# Antibody Fv replacements against a DUF3757 domain-containing protein from Rhodobacterales

Target sequence: MLALGLIAVSNSAFAAPPLTCEGYEPDWFLTLTETQAQIRFGRKTDFEIPQSNIAEGQENWPRAYTLIADFDTAIVLVNEVSCALAGREWPITAHVLTQRGQTPILLTGCCTVAE

Starting Fv, with heavy (HC) and light (LC) chains each numbered sequentially: VH: QVQLTESGPGLVAPSQSLSITCTVSGFSLALNVFHWVRQPPGKGLEWLVVIYYDGSKDYNSALKSRLSISKDNSKSQVFLKMNSLQTDDTAMYYCARSMPMDYWGQGTTLTVSS VL: DIELTQSPATLSVTPGDSVSLSCRASQSVDIDLHWYQQKSHESPRLLIKYDPALESGIPSRFSGSGSGTDFTLSINSVETEDFGMYFCQQSDDFPYTFGGGTKLEIK

Structure prediction before any mutation:
């Protein structure tokens, strides 16, 4: 019995570990898994993650997450690059673009693997 | 250097109103949230109100009818007003930024007494 | 309102001892639990944010653990500057609330 008909699946993406991220000036905090995120920027907002992608042509990094909540959307970009924050070195950089109301806000900071 | 400094009247008679100002420096007022928190003498901390970067607000519902918060980005100032003061409103009043509150002012004492 | 119960109310120790301070919430607060130190005649100082993340500039002898309803602040090898009041605070739901505090004092 031949199992031909294997469709090329474009989901060869390696799942990223769960991350905790933060930044200062302004202060923000992010918890990020494959399917859910919480951004704390003044208020806590819970997001679902319908899609994440690795940069085209790359194996693991950088990675982008599309975050969706009822009245907010955000894009989180993370990359495995040394990141200095508050006198400490972190293994991952992060940028968060959020559509809070009418003017988008871009946040920058660092992440580490959760747990 | 981040700094917050409260200033207020010190002593106020019952039934009058309180106005306290928090003056900030070393960071952008427009992109931060600000809280007012009070501490009665020898007692714990009570959160009062927050103003967000976009001017929206959330209140301790027990005090909402007596509280008003505002800010002036051009003056780097956050304002608290509290009406109908009673003796149990006597406390140290702090402004603090962010959540969690990473920088606090030194506080200003309010005494409500005739 | 979410009630935070701290125990013990007072903890008397000698410098060099290691201690644990408890904070119990009346309902789950997820990771939205923070710890502050308040020394006599001073404003509160943030130690732990979104348990267990350590605030920048805070010595590594401080650590947080727990989630949901039961949280612990640990101080490994207490130093003389560590004596004072410790408060937990939740930011999961309004109104934000503080625990009653634990006094850490010299034995």
């Amino acid at each position: 019995m031949l199992a031909l008909g294997l469709i090329a699946v474009s989901n060869s993406a390696f799942a990223a570990p769960p991350l905790t991220c933060e930044g200062y000036e302004p202060d923000w905090f992010l918890t990020l898994t494959e399917t859910q995120a919480q951004i704390r920027f003044g208020r806590k907002t819970d997001f679902e993650i319908p899609q994440s992608n690795i940069a085209e042509g790359q194996e693991n990094w950088p990675r982008a997450y599309t975050l969706i909540a009822d009245f907010d959307t955000a894009i989180v970009l993370v990359n495995e690059v040394s990141c200095a924050l508050a006198g400490r070195e972190w293994p991952i950089t992060a940028h968060v673009l959020t559509q809070r109301g009418q003017t988008p806000i871009l946040l920058t900071g660092c992440c580490t693997v959760a747990e | 250097q981040v700094q917050l400094t409260e200033s207020g009247p010190g002593l106020v008679a019952p039934s009058q109103s309180l106005s306290i100002t928090c003056t900030v420096s070393g960071f952008s007022l427009a992109l931060n949230v600000f809280h007012w928190v009070r501490q009665p003498p020898g007692k714990g901390l009570e959160w009062l109100v927050v103003i967000y970067y976009d001017g929206s607000k959330d209140y301790n519902s027990a005090l909402k009818s007596r509280l008003s918060i505002s800010k002036d980005n051009s003056k780097s100032q956050v304002f608290l007003k509290m009406n109908s003061l009673q003796t149990d409103d006597t406390a140290m009043y702090y402004c603090a930024r962010s959540m969690p509150m990473d920088y606090w002012g030194q506080g200003t004492t309010l005494t409500v007494s005739s | 309102d979410i009630e935070l119960t701290q125990s013990p109310a007072t903890l008397s120790v000698t410098p060099g001892d290691s201690v644990s301070l408890s904070c119990r919430a009346s309902q789950s607060v997820d990771i939205d639990l923070h710890w502050y130190q308040q020394k006599s005649h001073e404003s509160p100082r943030l130690l732990i944010k979104y348990d267990p993340a350590l605030e920048s500039g805070i010595p590594s002898r401080f650590s947080g653990s727990g989630s949901g309803t039961d949280f612990t602040l640990s101080i490994n090898s207490v130093e003389t500057e560590d004596f004072g009041m410790y408060f937990c605070q939740q930011s999961d739901d309004f109104p934000y609330t503080f625990g009653g505090g634990t006094k850490l004092e010299i034995k």

None of these binders has been made or tested, so every structure and binding effect is a prediction.

## HC Y53K and LC S56P

Does this variant improve binding to the target? No, the prediction is a large regression. HC Y53 rests against target F41 and I105 and hydrogen-bonds to R100. Lysine keeps only the F41 contact and may be repelled by the nearby arginine. The salt bridge from HC D58 to target R43 also disappears. LC P56 touches target Y24 and A86, where serine only grazes A86, but the pair is discarded.

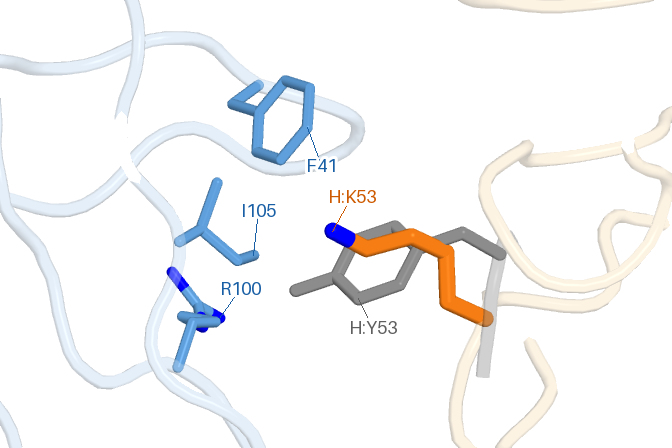
HC Y53K near target F41, R100 and I105, with the old side chain gray, the new one orange and target residues blue. Here and below, any dashes link polar atoms that lie close in one sampled model; the description keeps to bonds found in a majority of the models.

## LC D32Y

How would this replacement change the interaction? It is predicted to weaken it. LC D32 forms salt bridges with target R40 and K44. Tyrosine lies against target F29, Q38 and K44 and hydrogen-bonds to Q38, but the binder shifts and HC R97 loses its bridges to target E25 and D27. A neutral ring seems a poor substitute for an acid between basic residues.

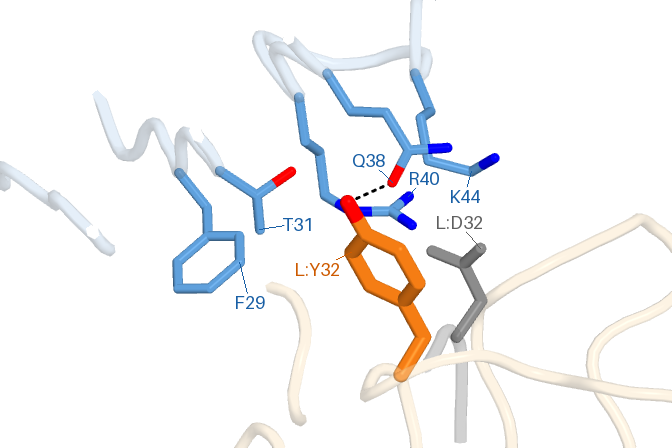
LC D32Y with target F29, Q38, R40 and K44.

## HC K57Q and LC Y50R

Are these replacements harmful or helpful? Very harmful, the prediction suggests. HC 57 only brushes target R43 either way. LC Y50 sits against target F29 and R40, while arginine keeps only F29, perhaps because like charges repel. Salt bridges from HC R97 to target D27 and from LC K49 to target E22 also break.

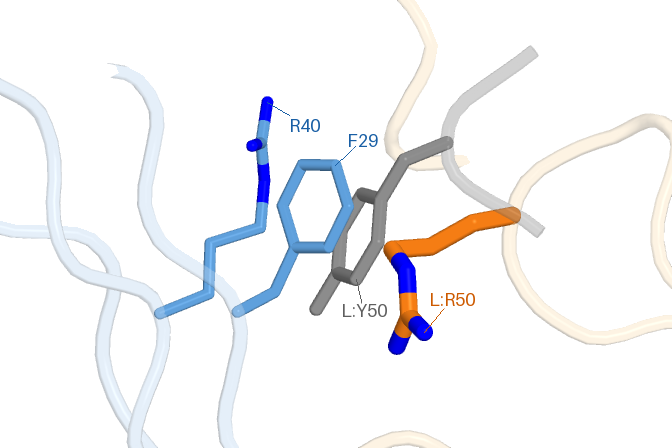
LC Y50R with target F29 and R40.

## HC Y53H and LC D32N

Does this variant gain or lose affinity? It loses a great deal of predicted affinity, and no reliable binding arrangement emerges. Asparagine lacks the charge that pairs LC D32 with target R40 and K44, and histidine offers less nonpolar surface for target F41 and I105. Either could be responsible.

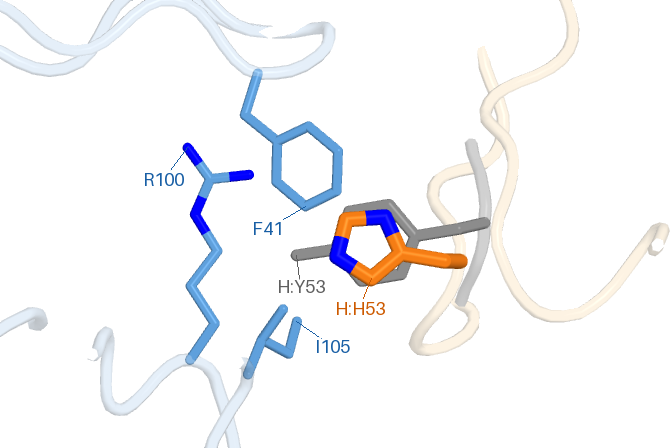
HC Y53H with target F41, R100 and I105.

## HC S98K and LC A53L

Is this pair affinity-enhancing, affinity-reducing or affinity-neutral? It is predicted to be about neutral. HC 98 trades a hydrogen bond to target D27 for a salt bridge, but HC R97 loses its bridges to target E25 and D27, so the changes may cancel. LC L53 touches target F29, as alanine does. The parent sequence stays.

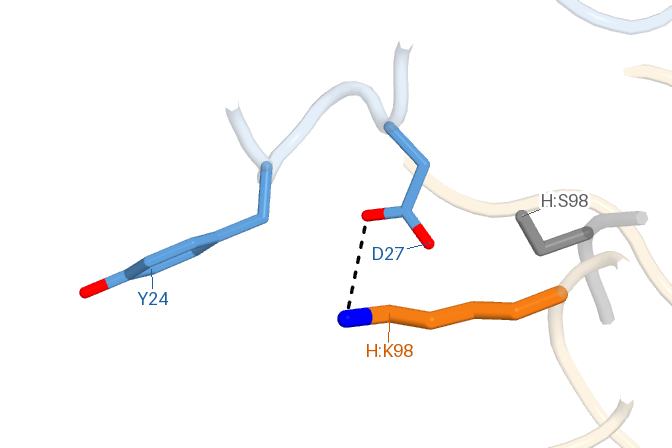
HC S98K with target Y24 and D27.

## HC S98D

Does this replacement improve binding? No, a regression is predicted. Serine hydrogen-bonds to target D27, whereas aspartate brings a negative charge close to it, making repulsion the likely cause. HC R97 also lets go of target E25, and HC Y53 of target F41.

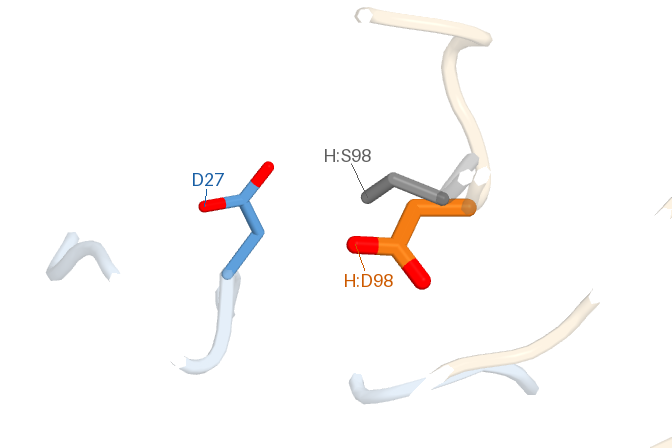
HC S98D beside target D27.

## HC Y53R and LC D30R

How would these replacements change the interaction? They are expected to weaken it sharply, and the complex cannot be modelled with confidence. The parent's hydrogen bonds from HC Y53 to target R100 and from LC D30 to target Q38 depend on the residues replaced. Both arginines may add positive charge where the target is already basic.

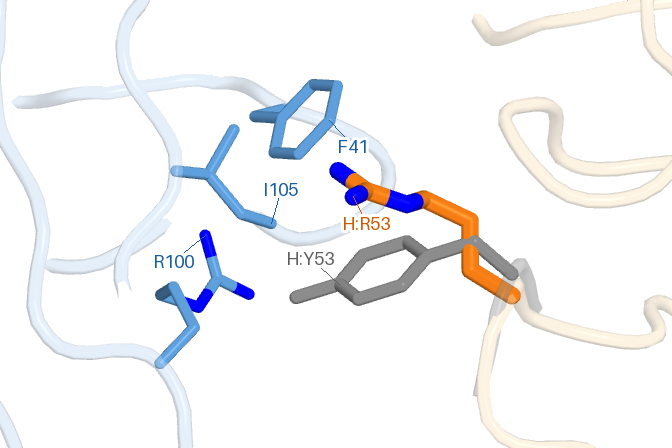
HC Y53R, laid onto the parent's pose, with target F41, R100 and I105.

## LC Y96R

Is this replacement harmful or helpful? Apparently neither, by prediction. Both side chains only skim target G42, so the position probably contributes little. HC R97 loses its bridge to target D27 without evident cost, and the parent sequence is retained.

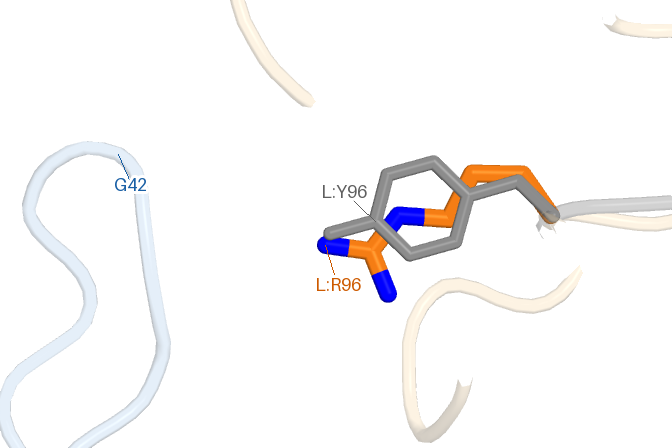
LC Y96R near target G42.

## HC S56W and LC D92Q

Does this variant gain or lose affinity? It loses predicted affinity. HC 56 gives up a hydrogen bond to target R43 and merely leans against it, while LC 92 exchanges its salt bridge with target K44 for a hydrogen bond. These basic residues seem to prefer their original partners, though the two effects cannot be separated.

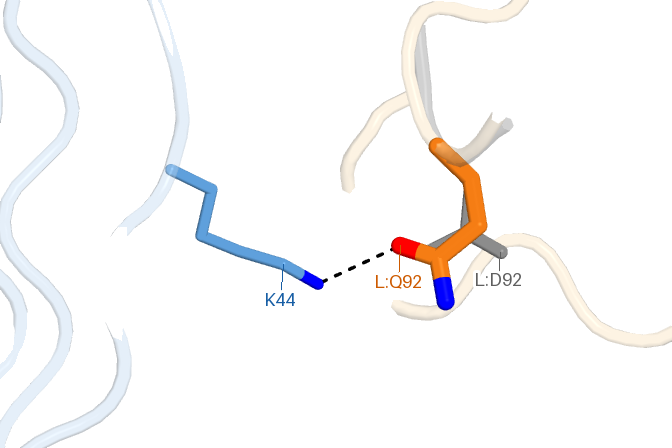
LC D92Q with target K44.

## LC I31V

Does this replacement enhance affinity, reduce it or leave it alone? Predicted affinity is about unchanged. Isoleucine rests against target R40, while the shorter valine hardly reaches R40 or T31. HC R97 loses its bridge to target E25, but closer contact between LC D32 and target K44 may compensate. Isoleucine stays.

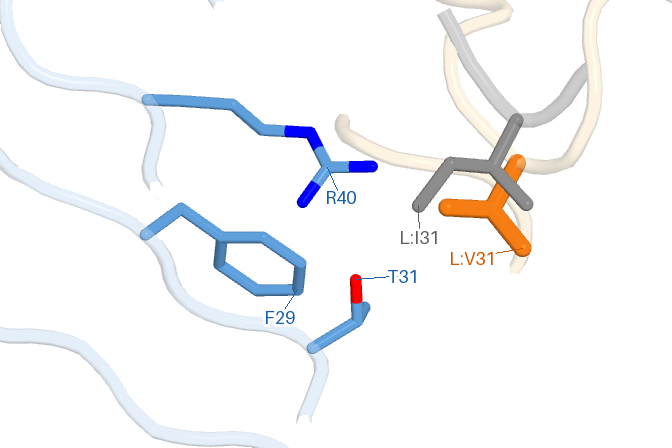
LC I31V with target F29, T31 and R40.

## HC Y53F and LC K49L

Is this variant an improvement? No, it is a large predicted regression, with no dependable model of the complex. Phenylalanine lacks the hydroxyl that HC Y53 offers target R100. Leucine can reproduce neither the salt bridge to target E22 nor the hydrogen bond to target Y24 made by LC K49, a framework residue. Either loss could contribute.

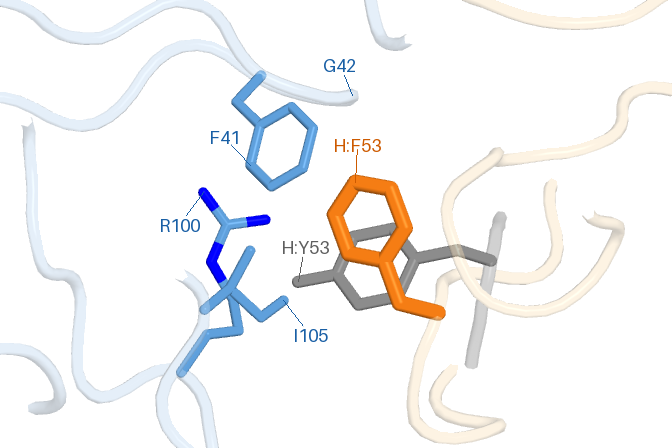
HC Y53F with target F41, G42, R100 and I105.

## HC Y53R and HC S98N

How would this pair change the interaction? It is predicted to weaken it greatly, again leaving the binder's placement uncertain. Arginine may be unwelcome beside target R100, and asparagine may disturb the hydrogen bond from HC 98 to target D27, but the trial cannot distinguish these explanations.

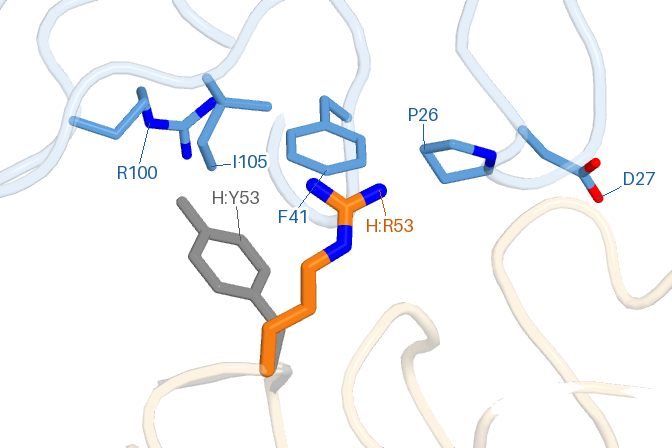
HC Y53R, laid onto the parent's pose, with target D27, F41, R100 and I105.

## HC Y52F and HC Y53M

Are these replacements harmful or helpful? Helpful, according to the prediction, and both enter the parent sequence. HC F52 keeps tyrosine's contacts with target G42 and R43. HC M53 retains target F41 but gives up I105 and the hydrogen bond to R100, so that bond appears dispensable. A flexible, nonpolar chain may suit F41, but the contacts do not explain the gain or show which replacement provides it.

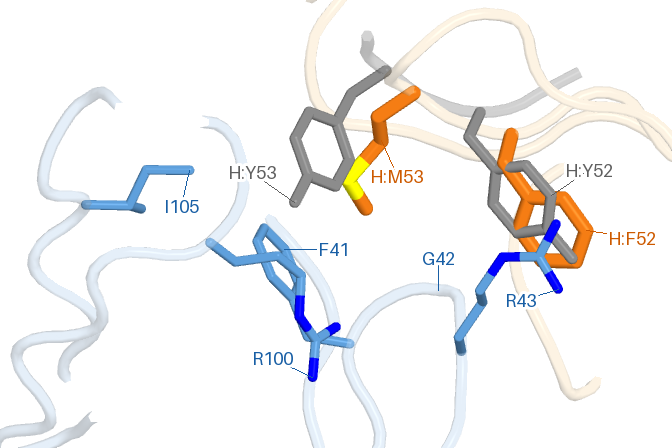
HC Y52F and Y53M with target F41, G42, R43, R100 and I105.

## LC S56K

Does this variant gain or lose affinity? It gains predicted affinity and becomes the parent sequence. In the preceding parent, serine hydrogen-bonds to the backbone of target A86. Lysine instead lies against target Y24 and makes a backbone hydrogen bond with it. No salt bridge appears, so the benefit probably comes from the longer chain reaching the ring.

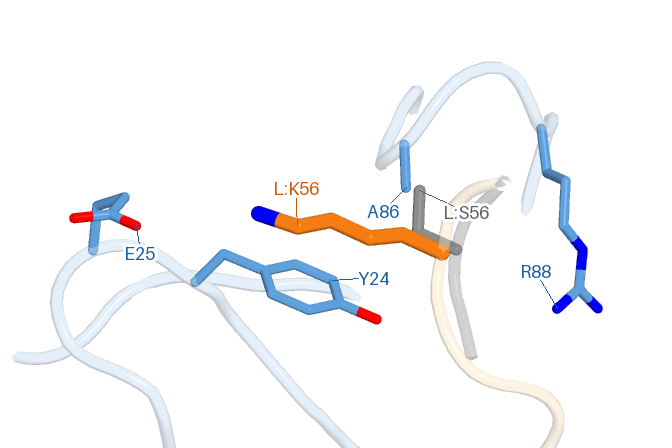
LC S56K with target Y24, E25, A86 and R88.

## HC F27M

Is this replacement enhancing, reducing or neutral? It is about neutral for predicted affinity. Phenylalanine only grazes target E25 and methionine makes no lasting contact, so little seems to be at stake. The parent sequence is unchanged.

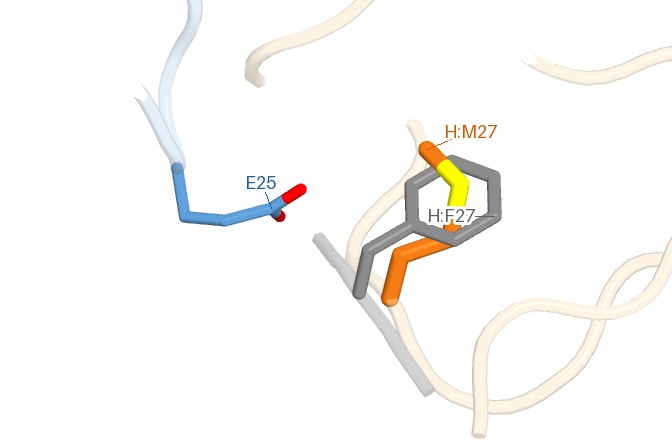
HC F27M near target E25.

## HC A30T and LC Y50F

Does this variant represent an improvement? Yes, binding is predicted to improve, and both replacements join the parent sequence. HC 30 has no stable target contact before or after. LC F50 keeps tyrosine's contacts with target F29 and R40, suggesting that the ring matters more than the hydroxyl. The contacts leave the gain unexplained, and neither replacement can take sole credit.

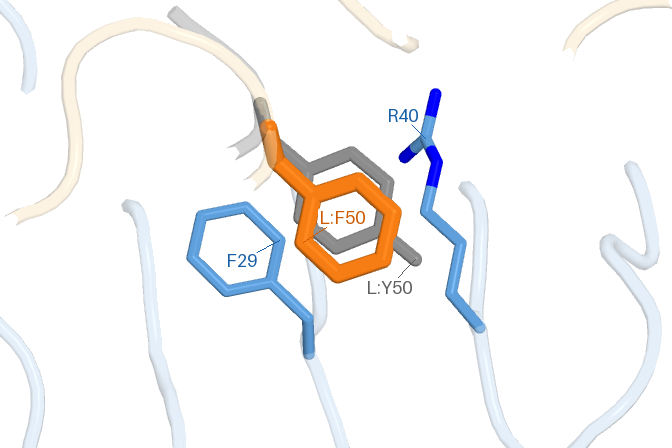
LC Y50F with target F29 and R40.

## HC D102I and LC F50G

How would these replacements change the interaction? They would weaken it greatly, the prediction says. HC D102 sits near the like charges of target E25 and D27, and isoleucine instead meets target Y24 and F29. Glycine, however, removes the ring against target F29 and R40. The binder shifts, and LC I31, K49 and A53 lose their respective contacts with target R40, Y24 and F29. The missing ring is a plausible cause, though it is not tested alone.

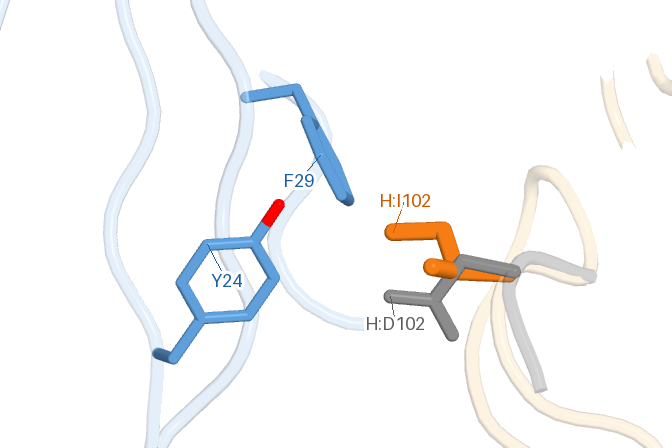
HC D102I with target Y24 and F29, the old binder laid onto the new pose.

## LC F50Y and LC L54G

Is this pair harmful or helpful? Harmful, it appears from the prediction, so the parent sequence stands. Tyrosine keeps the contacts with target F29 and R40, while glycine loses leucine's faint ones with target E22, Y24 and R88. LC A53 also slips off target F29, and LC K56 no longer lies against target Y24. Glycine may loosen the loop, although the restored hydroxyl could also contribute.

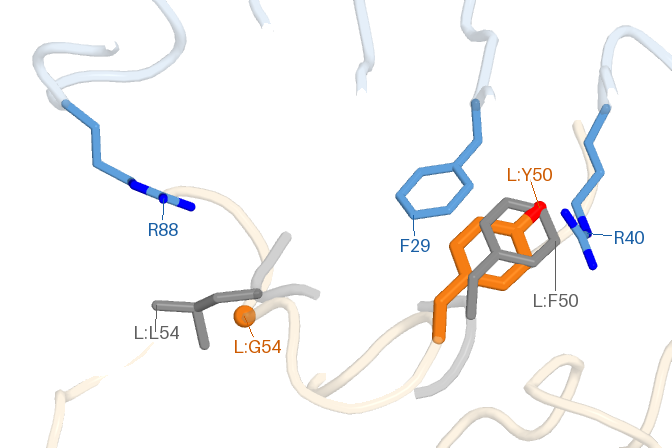
LC F50Y and L54G with target F29, R40 and R88.

## The resulting design

The best design carries HC A30T, Y52F and Y53M with LC Y50F and S56K. It is predicted to bind far better than the starting Fv, with a confidently modelled interface.

Its sequence: VH: QVQLTESGPGLVAPSQSLSITCTVSGFSLTLNVFHWVRQPPGKGLEWLVVIFMDGSKDYNSALKSRLSISKDNSKSQVFLKMNSLQTDDTAMYYCARSMPMDYWGQGTTLTVSS VL: DIELTQSPATLSVTPGDSVSLSCRASQSVDIDLHWYQQKSHESPRLLIKFDPALEKGIPSRFSGSGSGTDFTLSINSVETEDFGMYFCQQSDDFPYTFGGGTKLEIK

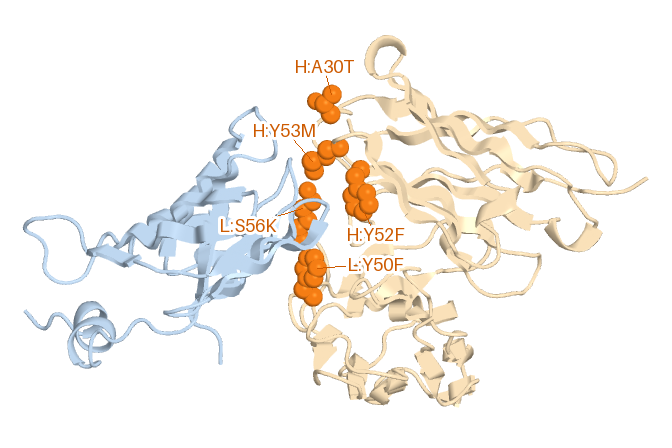
The final complex, with the target pale blue, the binder pale orange and side chains that differ from the start as orange spheres.

## What this target wants from a binder

The predictions favor acidic and small polar partners for the target's basic stretch: LC D32 for R40 and K44, LC D92 for K44, and HC D58 and S56 for R43. On the acidic side, they favor keeping LC K49 for target E22 and a hydrogen-bond donor at HC 98 for target D27. HC R97 bridges target E25 and D27, although some variants lose these links at little predicted cost.

The favored nonpolar contacts are an aromatic ring at LC 50 against target F29 and R40, phenylalanine at HC 52 against target G42 and R43, and methionine at HC 53 against target F41. These preferences come from paired replacements. Lysine at LC 56, reaching target Y24, brings a predicted gain on its own.

The clearest things to avoid are an acid at HC 98 and tyrosine in place of LC D32. With less certainty, because they appear only in pairs, the predictions also disfavor basic residues at HC 53, LC 30 or LC 50, and glycine at LC 50 or LC 54.